Biochemist: A tyrosine stands out at this site on the target, a DUF4124 domain-containing protein from Burkholderiales. The starting binder is a 65-residue minibinder.

Target: MKLRTLILASLCGLGVHALQAADIYRWVDDQGQTQVSDVVPEKYRDKATRLNSRKYELTSEQKADARDRAVYEARRARDENDMQRQAQYEAEAQDSARRYQAEQALARARAKANQNNQPSASDSAKSQCEDQWRRYNDGVACFSRFAAGNTGGSVRIRPEAYQYCTDAQIPPSSCPPPQAR

Starting binder: SEEMLEIGIRMKEIFDANGGATSLEEYEEKEEFIERNGDDDEDTDDAIALIRSLKRRYLELRRQQ

Computed backbone of the complex, before any changes:
């Protein structure tokens, strides 16, 4: 008994396609509008008139061409949609970066206003510690603003964040955090 | 005219062949062409009605995807 005989029987069963055009019907609906379709509501089946459409039927080759064009156009549409989603992601990242830059400019303006008062040496040490914690906390806040959209509970940081955010180190233990009250 | 009805019927044949994958813009272009170029006759009206039925089926298929 040869395996080739079984394969030939299977291929014969798969190679036939019935390409039948559905009849097209015309009827008038309850609003007085003409409707034309190959799907007729049961309410209108006794009222519908069949149209003579056979002389305009596509050949099997023309139908195959239509399927091939549809596959090609679907691929192009998918690729275009992927490009548009990427552009939206990049625009959102750009907007986030601009907001962060505005916040940093405001913070620099506040810091310059505070420099009008010269602190003592011990006040300067406290101020440096507070600045280290501020830089660290600002860094954490900055990176969190560049979080990508939710994709199944995973949060990704947008790569452009590293151009605009400073990855500040956690201050040393000699510099304790401000206490919550 | 029979020319307008032929356009509608060929769009339906394409719809059946490609599972409704023709873009919405193409249905709207054909509808506008038939409205602009068709005579005031039954064939033109039938062609427009057929294109509109295909658009409704297209939109339903997209909603299910």
């Amino acid at each position: 008994m040869k395996l080739r005989t079984l394969i030939l029987a299977s291929l014969c069963g798969l190679g036939v396609h019935a390409l039948q055009a559905a009849d097209i019907y015309r009827w008038v609906d309850d609003q007085g509008q003409t409707q034309v379709s190959d799907v007729v509501p049961e309410k209108y089946r006794d009222k519908a008139t069949r149209l003579n459409s056979r002389k305009y039927e596509l050949t099997s080759e023309q139908k195959a061409d239509a399927r091939d064009r549809a596959v090609y156009e679907a691929r192009r549409a998918r690729d275009e949609n992927d490009m548009q989603r990427q552009a939206q992601y990049e625009a959102e990242a750009q907007d986030s970066a601009r907001r962060y830059q505005a916040e940093q400019a405001l913070a620099r303006a506040r810091a310059k206003a505070n420099q009008n008062n010269q602190p003592s040496a011990s006040d300067s040490a406290k101020s440096q510690c507070e600045d280290q914690w501020r830089r660290y906390n600002d860094g954490v806040a900055c990176f969190s603003r560049f979080a990508a959209g939710n994709t199944g509970g995973s949060v990704r940081i947008r790569p452009e964040a590293y151009q605009y955010c400073t990855d500040a180190q956690i201050p040393p233990s000699s510099c304790p955090p401000p206490q919550a009250r | 005219s029979e020319e307008m009805l032929e356009i509608g019927i060929r769009m339906k044949e394409i719809f059946d062949a490609n599972g409704g994958a023709t873009s919405l813009e193409e249905y709207e272009e054909k509808e506008e062409f038939i409205e602009r170029n068709g005579d005031d006759d039954e064939d033109t009206d039938d062609a427009i009605a057929l294109i509109r039925s295909l658009k409704r089926r297209y939109l339903e298929l997209r909603r299910q995807q």

How do they fit together?

Structural biologist: The binder's first helix runs past that tyrosine, Y56, toward the target's L58 and A66. Its third helix lies against the target's strands at R26, Q35 and V36, and both helices approach the target's D38. Every structure and outcome here comes from computation, with no experimental test behind it.

Biochemist: Take a candidate with the binder substitutions E6M and D45E. Suppose I say they impair recognition. True?

Structural biologist: Not true; predicted recognition improves. M6 rests on the target's Y56 as the glutamate did, but is a less polar partner for the ring. E45 reaches the target's T34 and hydrogen-bonds to it, where the shorter aspartate had no stable contact. Either could help, and both carry forward into the best design so far.

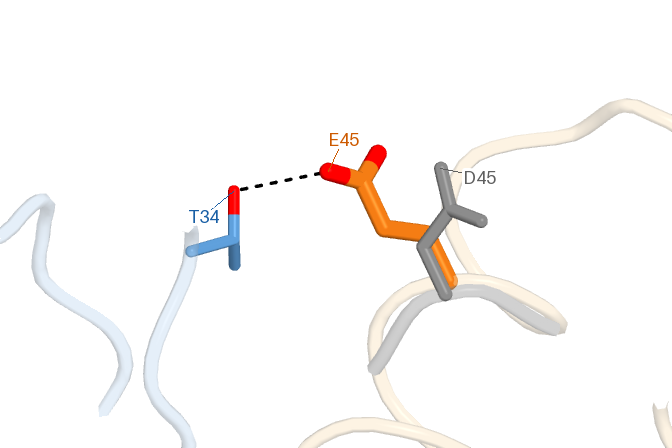
D45E near the target's T34, with the old side chain gray, the new one orange and target residues blue. The close-ups each come from a single predicted structure, whose polar contacts are dashed; the text counts only contacts that most of the models share.

Biochemist: What do R10A and Y58F do to binding?

Structural biologist: Decline, as predicted. R10 hydrogen-bonded to the backbone of the target's Y56 and lay against L58, which alanine only grazes. The binder's own position 58 has no lasting contact either way, so losing the long side chain is the likelier cause.

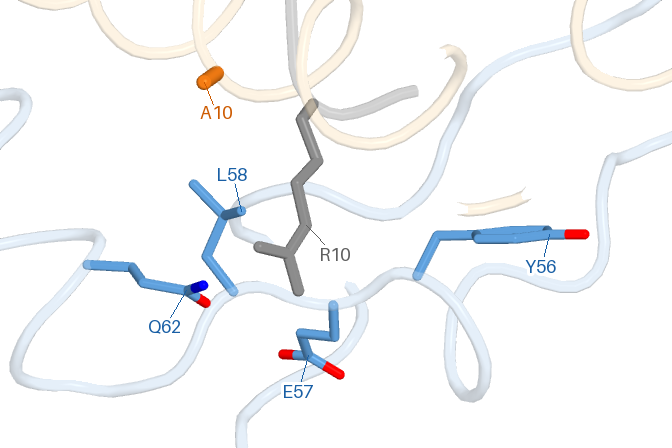
R10A beside the target's Y56, E57, L58 and Q62.

Biochemist: Would K12N with L50I be worth keeping?

Structural biologist: No, predicted binding falls sharply, with no reliable placement of the binder. K12 lay against the target's I24 and formed a salt bridge with D38, which neutral asparagine cannot do. L50 covered the target's V36, where isoleucine's branching may fit poorly. Their effects cannot be separated.

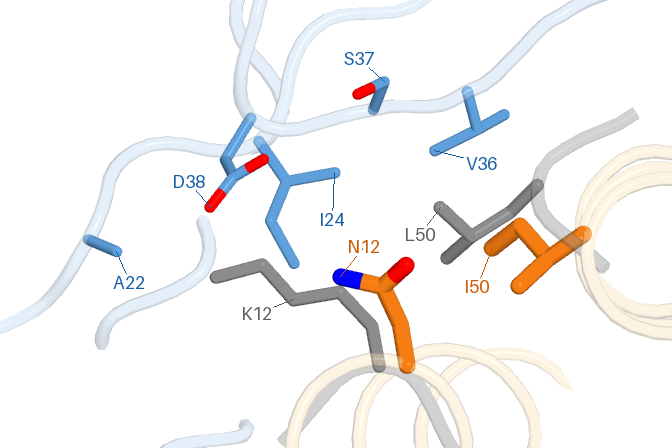
K12N and L50I near the target's I24, V36, S37 and D38.

Biochemist: Do E2T and L50R impair binding?

Structural biologist: Yes, severely in the prediction, and the binding arrangement becomes uncertain. Threonine cannot keep E2's salt bridge to the target's K55. Arginine puts a charge where leucine met the target's nonpolar V36, which is plausibly costly.

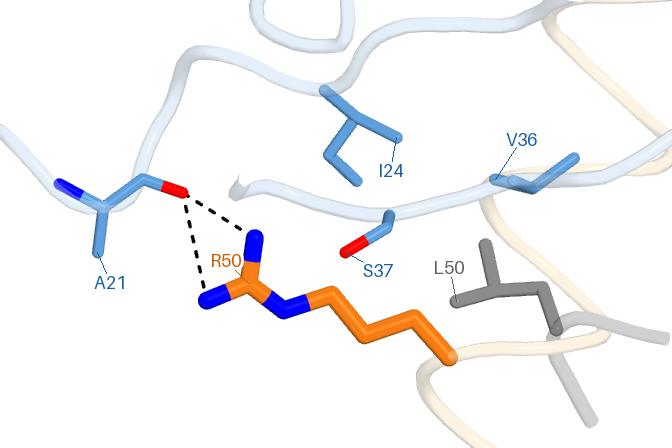
L50R near the target's I24, V36 and S37.

Biochemist: Is a candidate with E13I and I14Y worse than the best design so far?

Structural biologist: Yes, it is predicted to be worse. I13 still touches the target's L58 but gives up the glutamate's salt bridge to K63, while Y14 sits on the target's A66 as isoleucine did. The binder's R10 and A17 also lose contacts. The missing charge pair may matter in this arrangement.

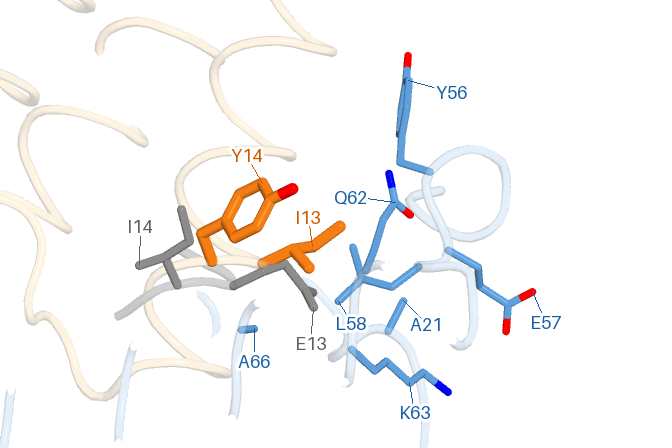
E13I and I14Y near the target's E57, L58, K63 and A66.

Biochemist: E45D with D46E would impair recognition. True?

Structural biologist: True, by prediction. Shortening position 45 removes its hydrogen bond to the target's T34. E46 keeps the aspartate's salt bridge to the target's R26 and its contacts with V36 and L51, although the binder's E42 no longer lies against R26. Charge is unchanged, so side-chain length appears to matter here.

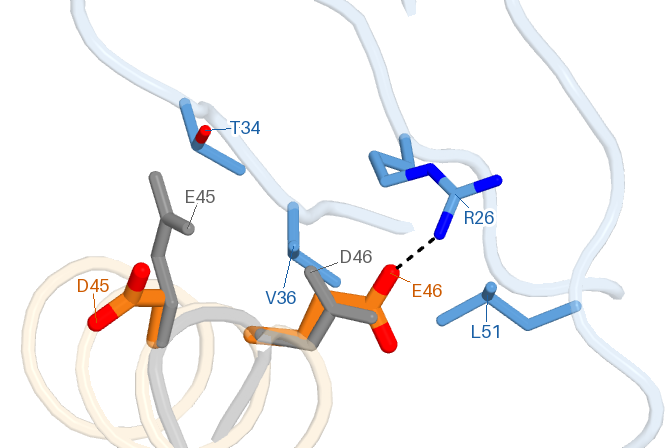
D46E and E45D beside the target's R26, T34, V36 and L51.

Biochemist: A verdict on A17Y with R57N?

Structural biologist: Decline, and the predicted drop is large, leaving no trustworthy complex. A17 sat against the target's K63, where a tyrosine ring may be too bulky. Asparagine at the binder's position 57 also forfeits arginine's salt bridge to the target's D38. Either could be responsible.

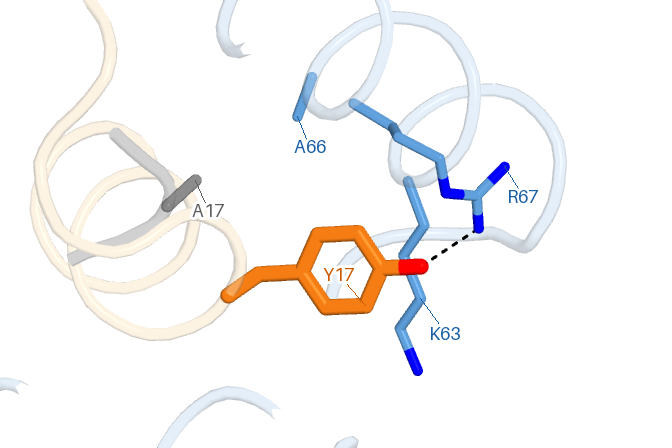
A17Y near the target's K63, A66 and R67.

Biochemist: Would E2N, I9L, K12Q and D16E be worth adopting together?

Structural biologist: No, modelled binding is far poorer, without a settled position. Neutral amides replace the binder's partners for the target's K55 and D38. Leucine reshapes the side chain that met the target's I24, S53 and Y56, and E16 keeps a negative charge at a position near D38. Lost charge pairing is plausible, but nothing isolates it.

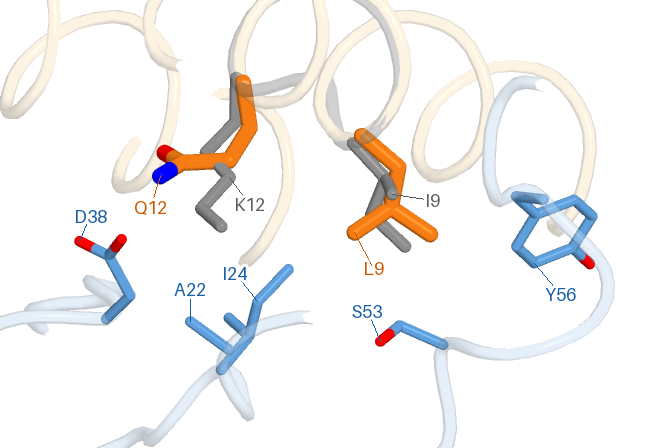
I9L and K12Q near the target's I24, D38, S53 and Y56, with the variant laid onto the earlier design's pose.

Biochemist: Do E42F and E45Y impair binding?

Structural biologist: Yes, binding is expected to weaken. E42 paired with the target's R26, and E45 hydrogen-bonded to T34. Neither aromatic replacement holds a contact, suggesting that these polar partners suit flexible acids better than rings.

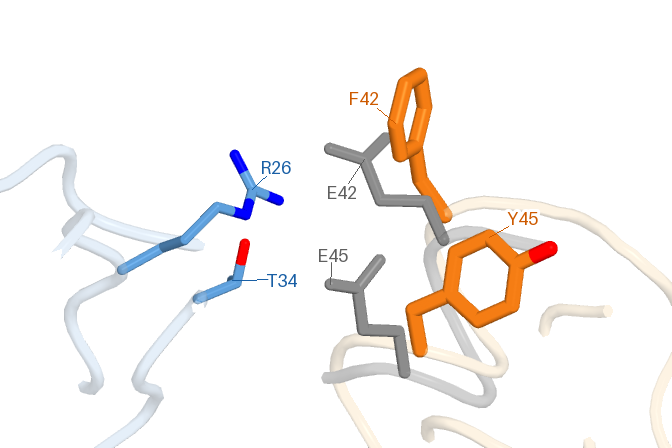
E45Y and E42F near the target's R26 and T34.

Biochemist: Is A49S with R57Y worse than the best design so far?

Structural biologist: Yes, much worse in the prediction, with no dependable fit. Serine adds a polar hydroxyl where A49 nestled against the target's Q35 and V36, and tyrosine cannot supply R57's charge to the target's D38. R57N was also part of a steep decline, which hints that the arginine matters.

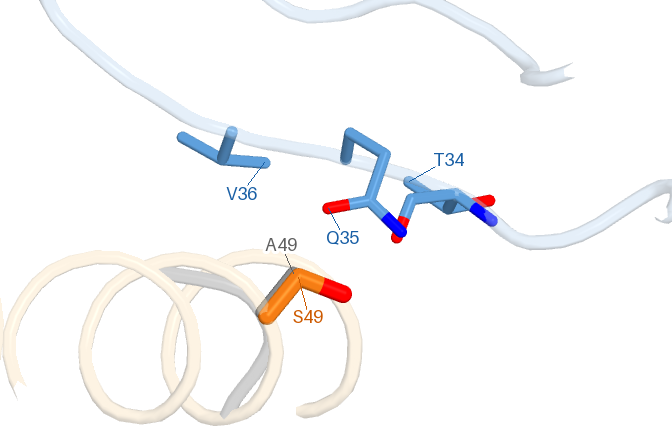
A49S near the target's T34, Q35 and V36, with the variant laid onto the earlier design's pose.

Biochemist: E13D, E42Y, E45K and D46E together would impair recognition. True?

Structural biologist: True, predicted recognition suffers. D13 trades the salt bridge with the target's K63 for a hydrogen bond to the backbone of L58. E46 still pairs with the target's R26, but Y42 and K45 let go of R26 and T34. Again, losing those acidic contacts accompanies a decline.

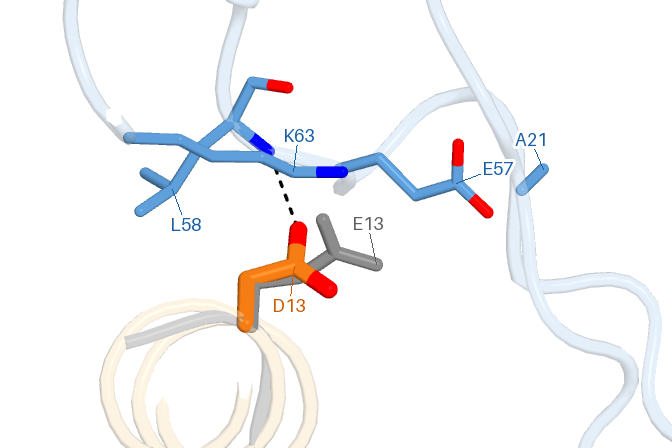
E13D beside the target's E57, L58 and K63.

Biochemist: Your word for R10Y with I14Y?

Structural biologist: Improvement, as predicted. Position 10 leaves the target's Y56 and L58, and its tyrosine lies on D65 and A66, hydrogen-bonding to D65. Y14 moves from the target's A66 to R69 and A70. Meanwhile the binder's L5 gains Y56, and M6 and I9 gain L58, though some other contacts lapse.

I14Y also appeared in a poorer candidate, so I suspect Y10, whose ring and hydroxyl offer both packing and a partner for the acid. Both substitutions carry forward into the best design so far.

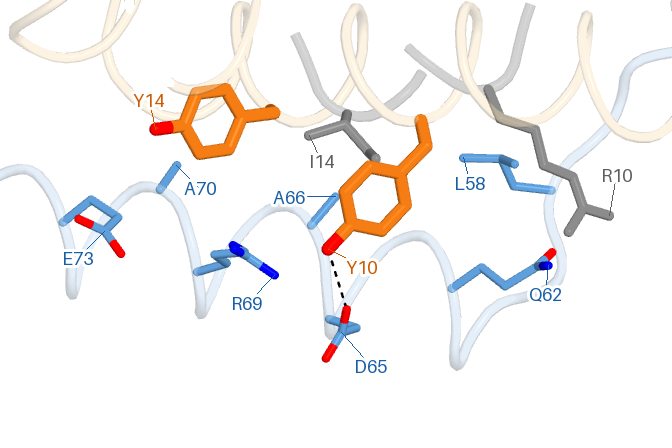
R10Y and I14Y near the target's D65, A66, R69 and A70.

Biochemist: Would E2D with Y10Q be worth keeping?

Structural biologist: No, computed binding declines. D2 gains a salt bridge to the target's K55 and a hydrogen bond to Y56, but Q10 loses D65 and A66 and only skims Y56 and L58. The binder shifts, and L5, M6 and I9 lose their recent gains. Y10 may be holding this helix in place.

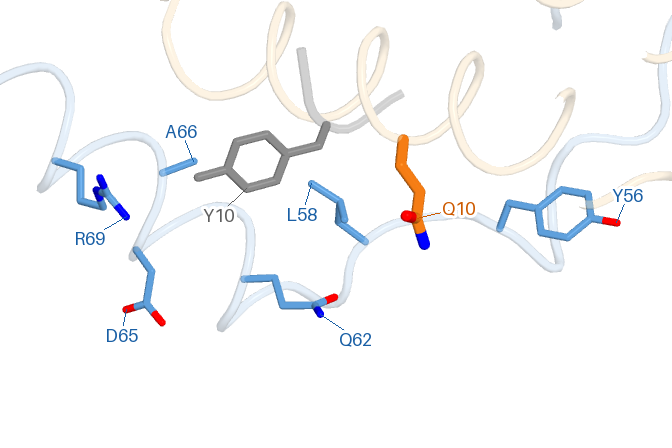
Y10Q near the target's Y56, L58, D65 and A66.

Biochemist: Do Y10T and K30R impair binding?

Structural biologist: Yes, heavily in the prediction, and no convincing complex emerges. Threonine keeps a hydroxyl but is probably too short to reach the target's D65 or cover A66. The binder's K30, in its second helix, had no consistent target contact, so losing the tyrosine is the likelier explanation.

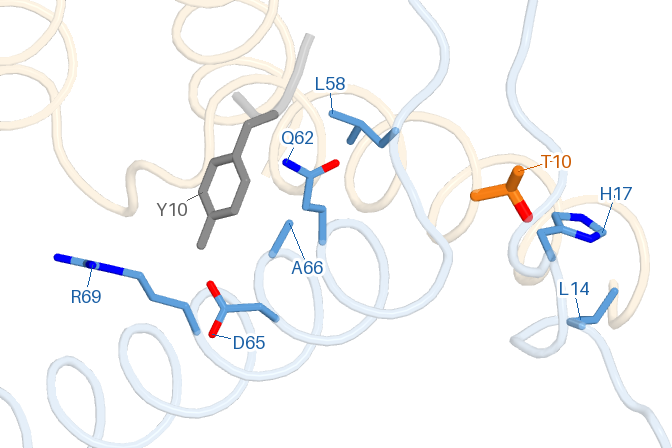
Y10T near the target's L58, D65 and A66, with the variant laid onto the earlier design's pose.

Biochemist: Is L5I with Y10R worse than the best design so far?

Structural biologist: Yes, it is modelled as worse. I5 only brushes the target's Y56, which leucine lay against. R10 returns to the target's Y56 backbone and L58 instead of pairing with D65. The binder shifts, and M6 and I9 lose L58. An opposite charge apparently does not replace tyrosine's fit.

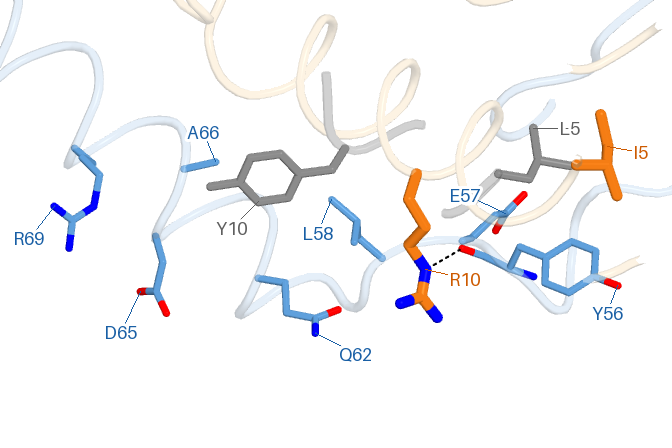
Y10R and L5I near the target's Y56, L58, D65 and A66.

Biochemist: M6A, Y10A, Y14L and L50I would impair recognition. True?

Structural biologist: True, and the predicted loss is large, with the binder's placement unresolved. The alanines remove side chains that covered the target's Y56, L58, D65 and A66. The other substitutions reshape residues that met the target's R69, A70 and V36. Reduced packing probably contributes, but no single substitution can be blamed.

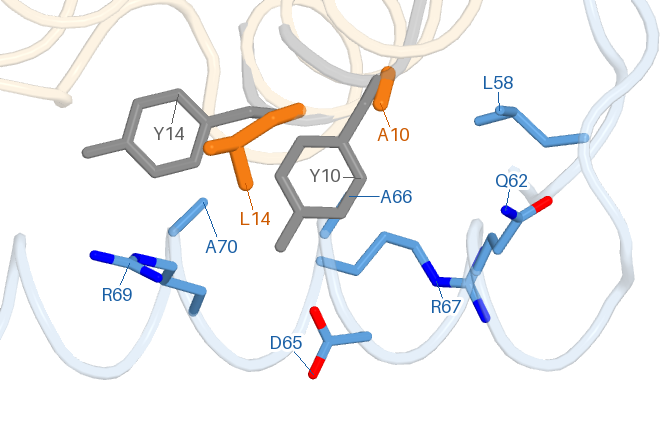
Y14L and Y10A near the target's D65, A66, R69 and A70, with the variant laid onto the earlier design's pose.

Biochemist: A verdict on I9V, Y14I, A17I and S53T?

Structural biologist: Improvement, in the prediction. V9 keeps the target's Y56 and L58. I14 adds the target's A66 to R69 and A70, and I17 extends from R67 to A70, so compact nonpolar groups seem to suit this alanine-rich surface. The binder's T53 trades serine's hydrogen bond to the target's S37 for one to the V36 backbone, while still touching S37.

The binder's A21 also gains the target's A74, and its R57 hydrogen-bonds to S37, although E13 loses K63 and its salt bridge to R67. The credit cannot be divided, and all four carry forward into the best design so far.

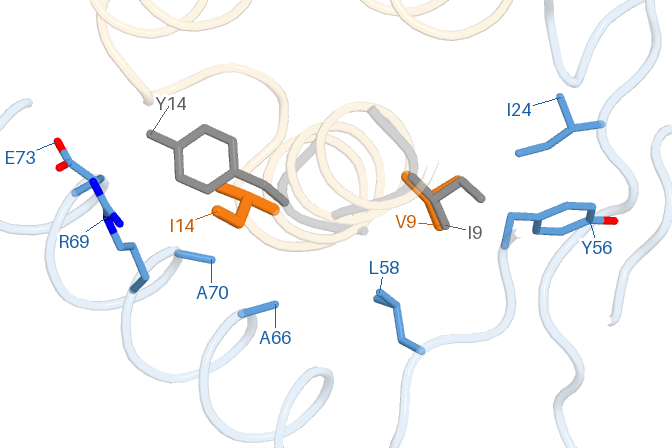
Y14I and I9V near the target's Y56, L58, A66, R69 and A70.

Biochemist: Would E2S, E13N, E42D and E45Q be worth adopting?

Structural biologist: No, predicted binding is far weaker, and the binder sits differently. S2, D42 and Q45 lose the glutamates' contacts with the target's K55, R26 and T34. E13 lay on the target's L58 and A66, whereas N13 only glances off Y56, E57 and L58. Lost reach and charge may both contribute.

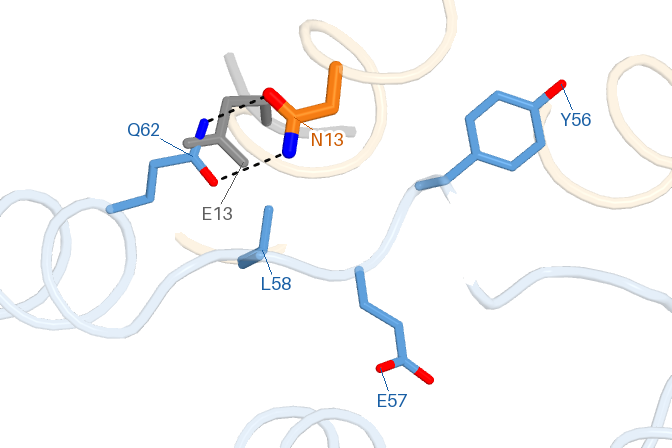
E13N near the target's Y56, E57, L58 and Q62, with the old binder laid onto the new pose.

Biochemist: Which design comes out best overall?

Structural biologist: The one carrying E6M, I9V, R10Y, A17I, D45E and S53T, with position 14 back at isoleucine. It is predicted to bind far better than the start, with a confidently modelled interface.

Final binder: SEEMLMIGVYMKEIFDINGGATSLEEYEEKEEFIERNGDDDEDTEDAIALIRTLKRRYLELRRQQ

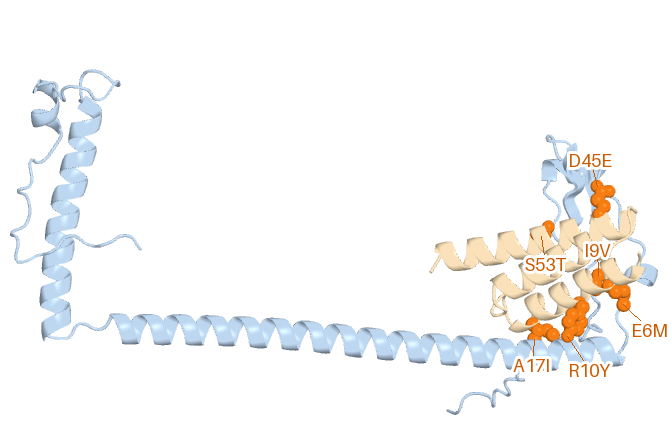
The final complex, with the target pale blue, the binder pale orange and side chains that differ from the start as orange spheres.

Biochemist: So what does this target want from a binder?

Structural biologist: Along the binder's first helix, the predictions favor nonpolar L5, M6 and V9 around the target's Y56 and L58, tyrosine at 10 for D65 and A66, and isoleucines at 14 and 17 around A70. Glutamates stay at 2 and 13, against the target's K55 and L58.

Along the third helix, they favor acids at 42 and 46 for the target's R26, and glutamate at 45 for T34. A49 and L50 cover the target's V36, while T53 hydrogen-bonds to its backbone. The binder's K12 and R57 supply positive charge to the target's D38.

They argue against shrinking Y10, neutralizing those positive residues, putting rings at 42 and 45, or adding polarity at 49 and 50. Since every candidate combines substitutions, each preference remains an inference.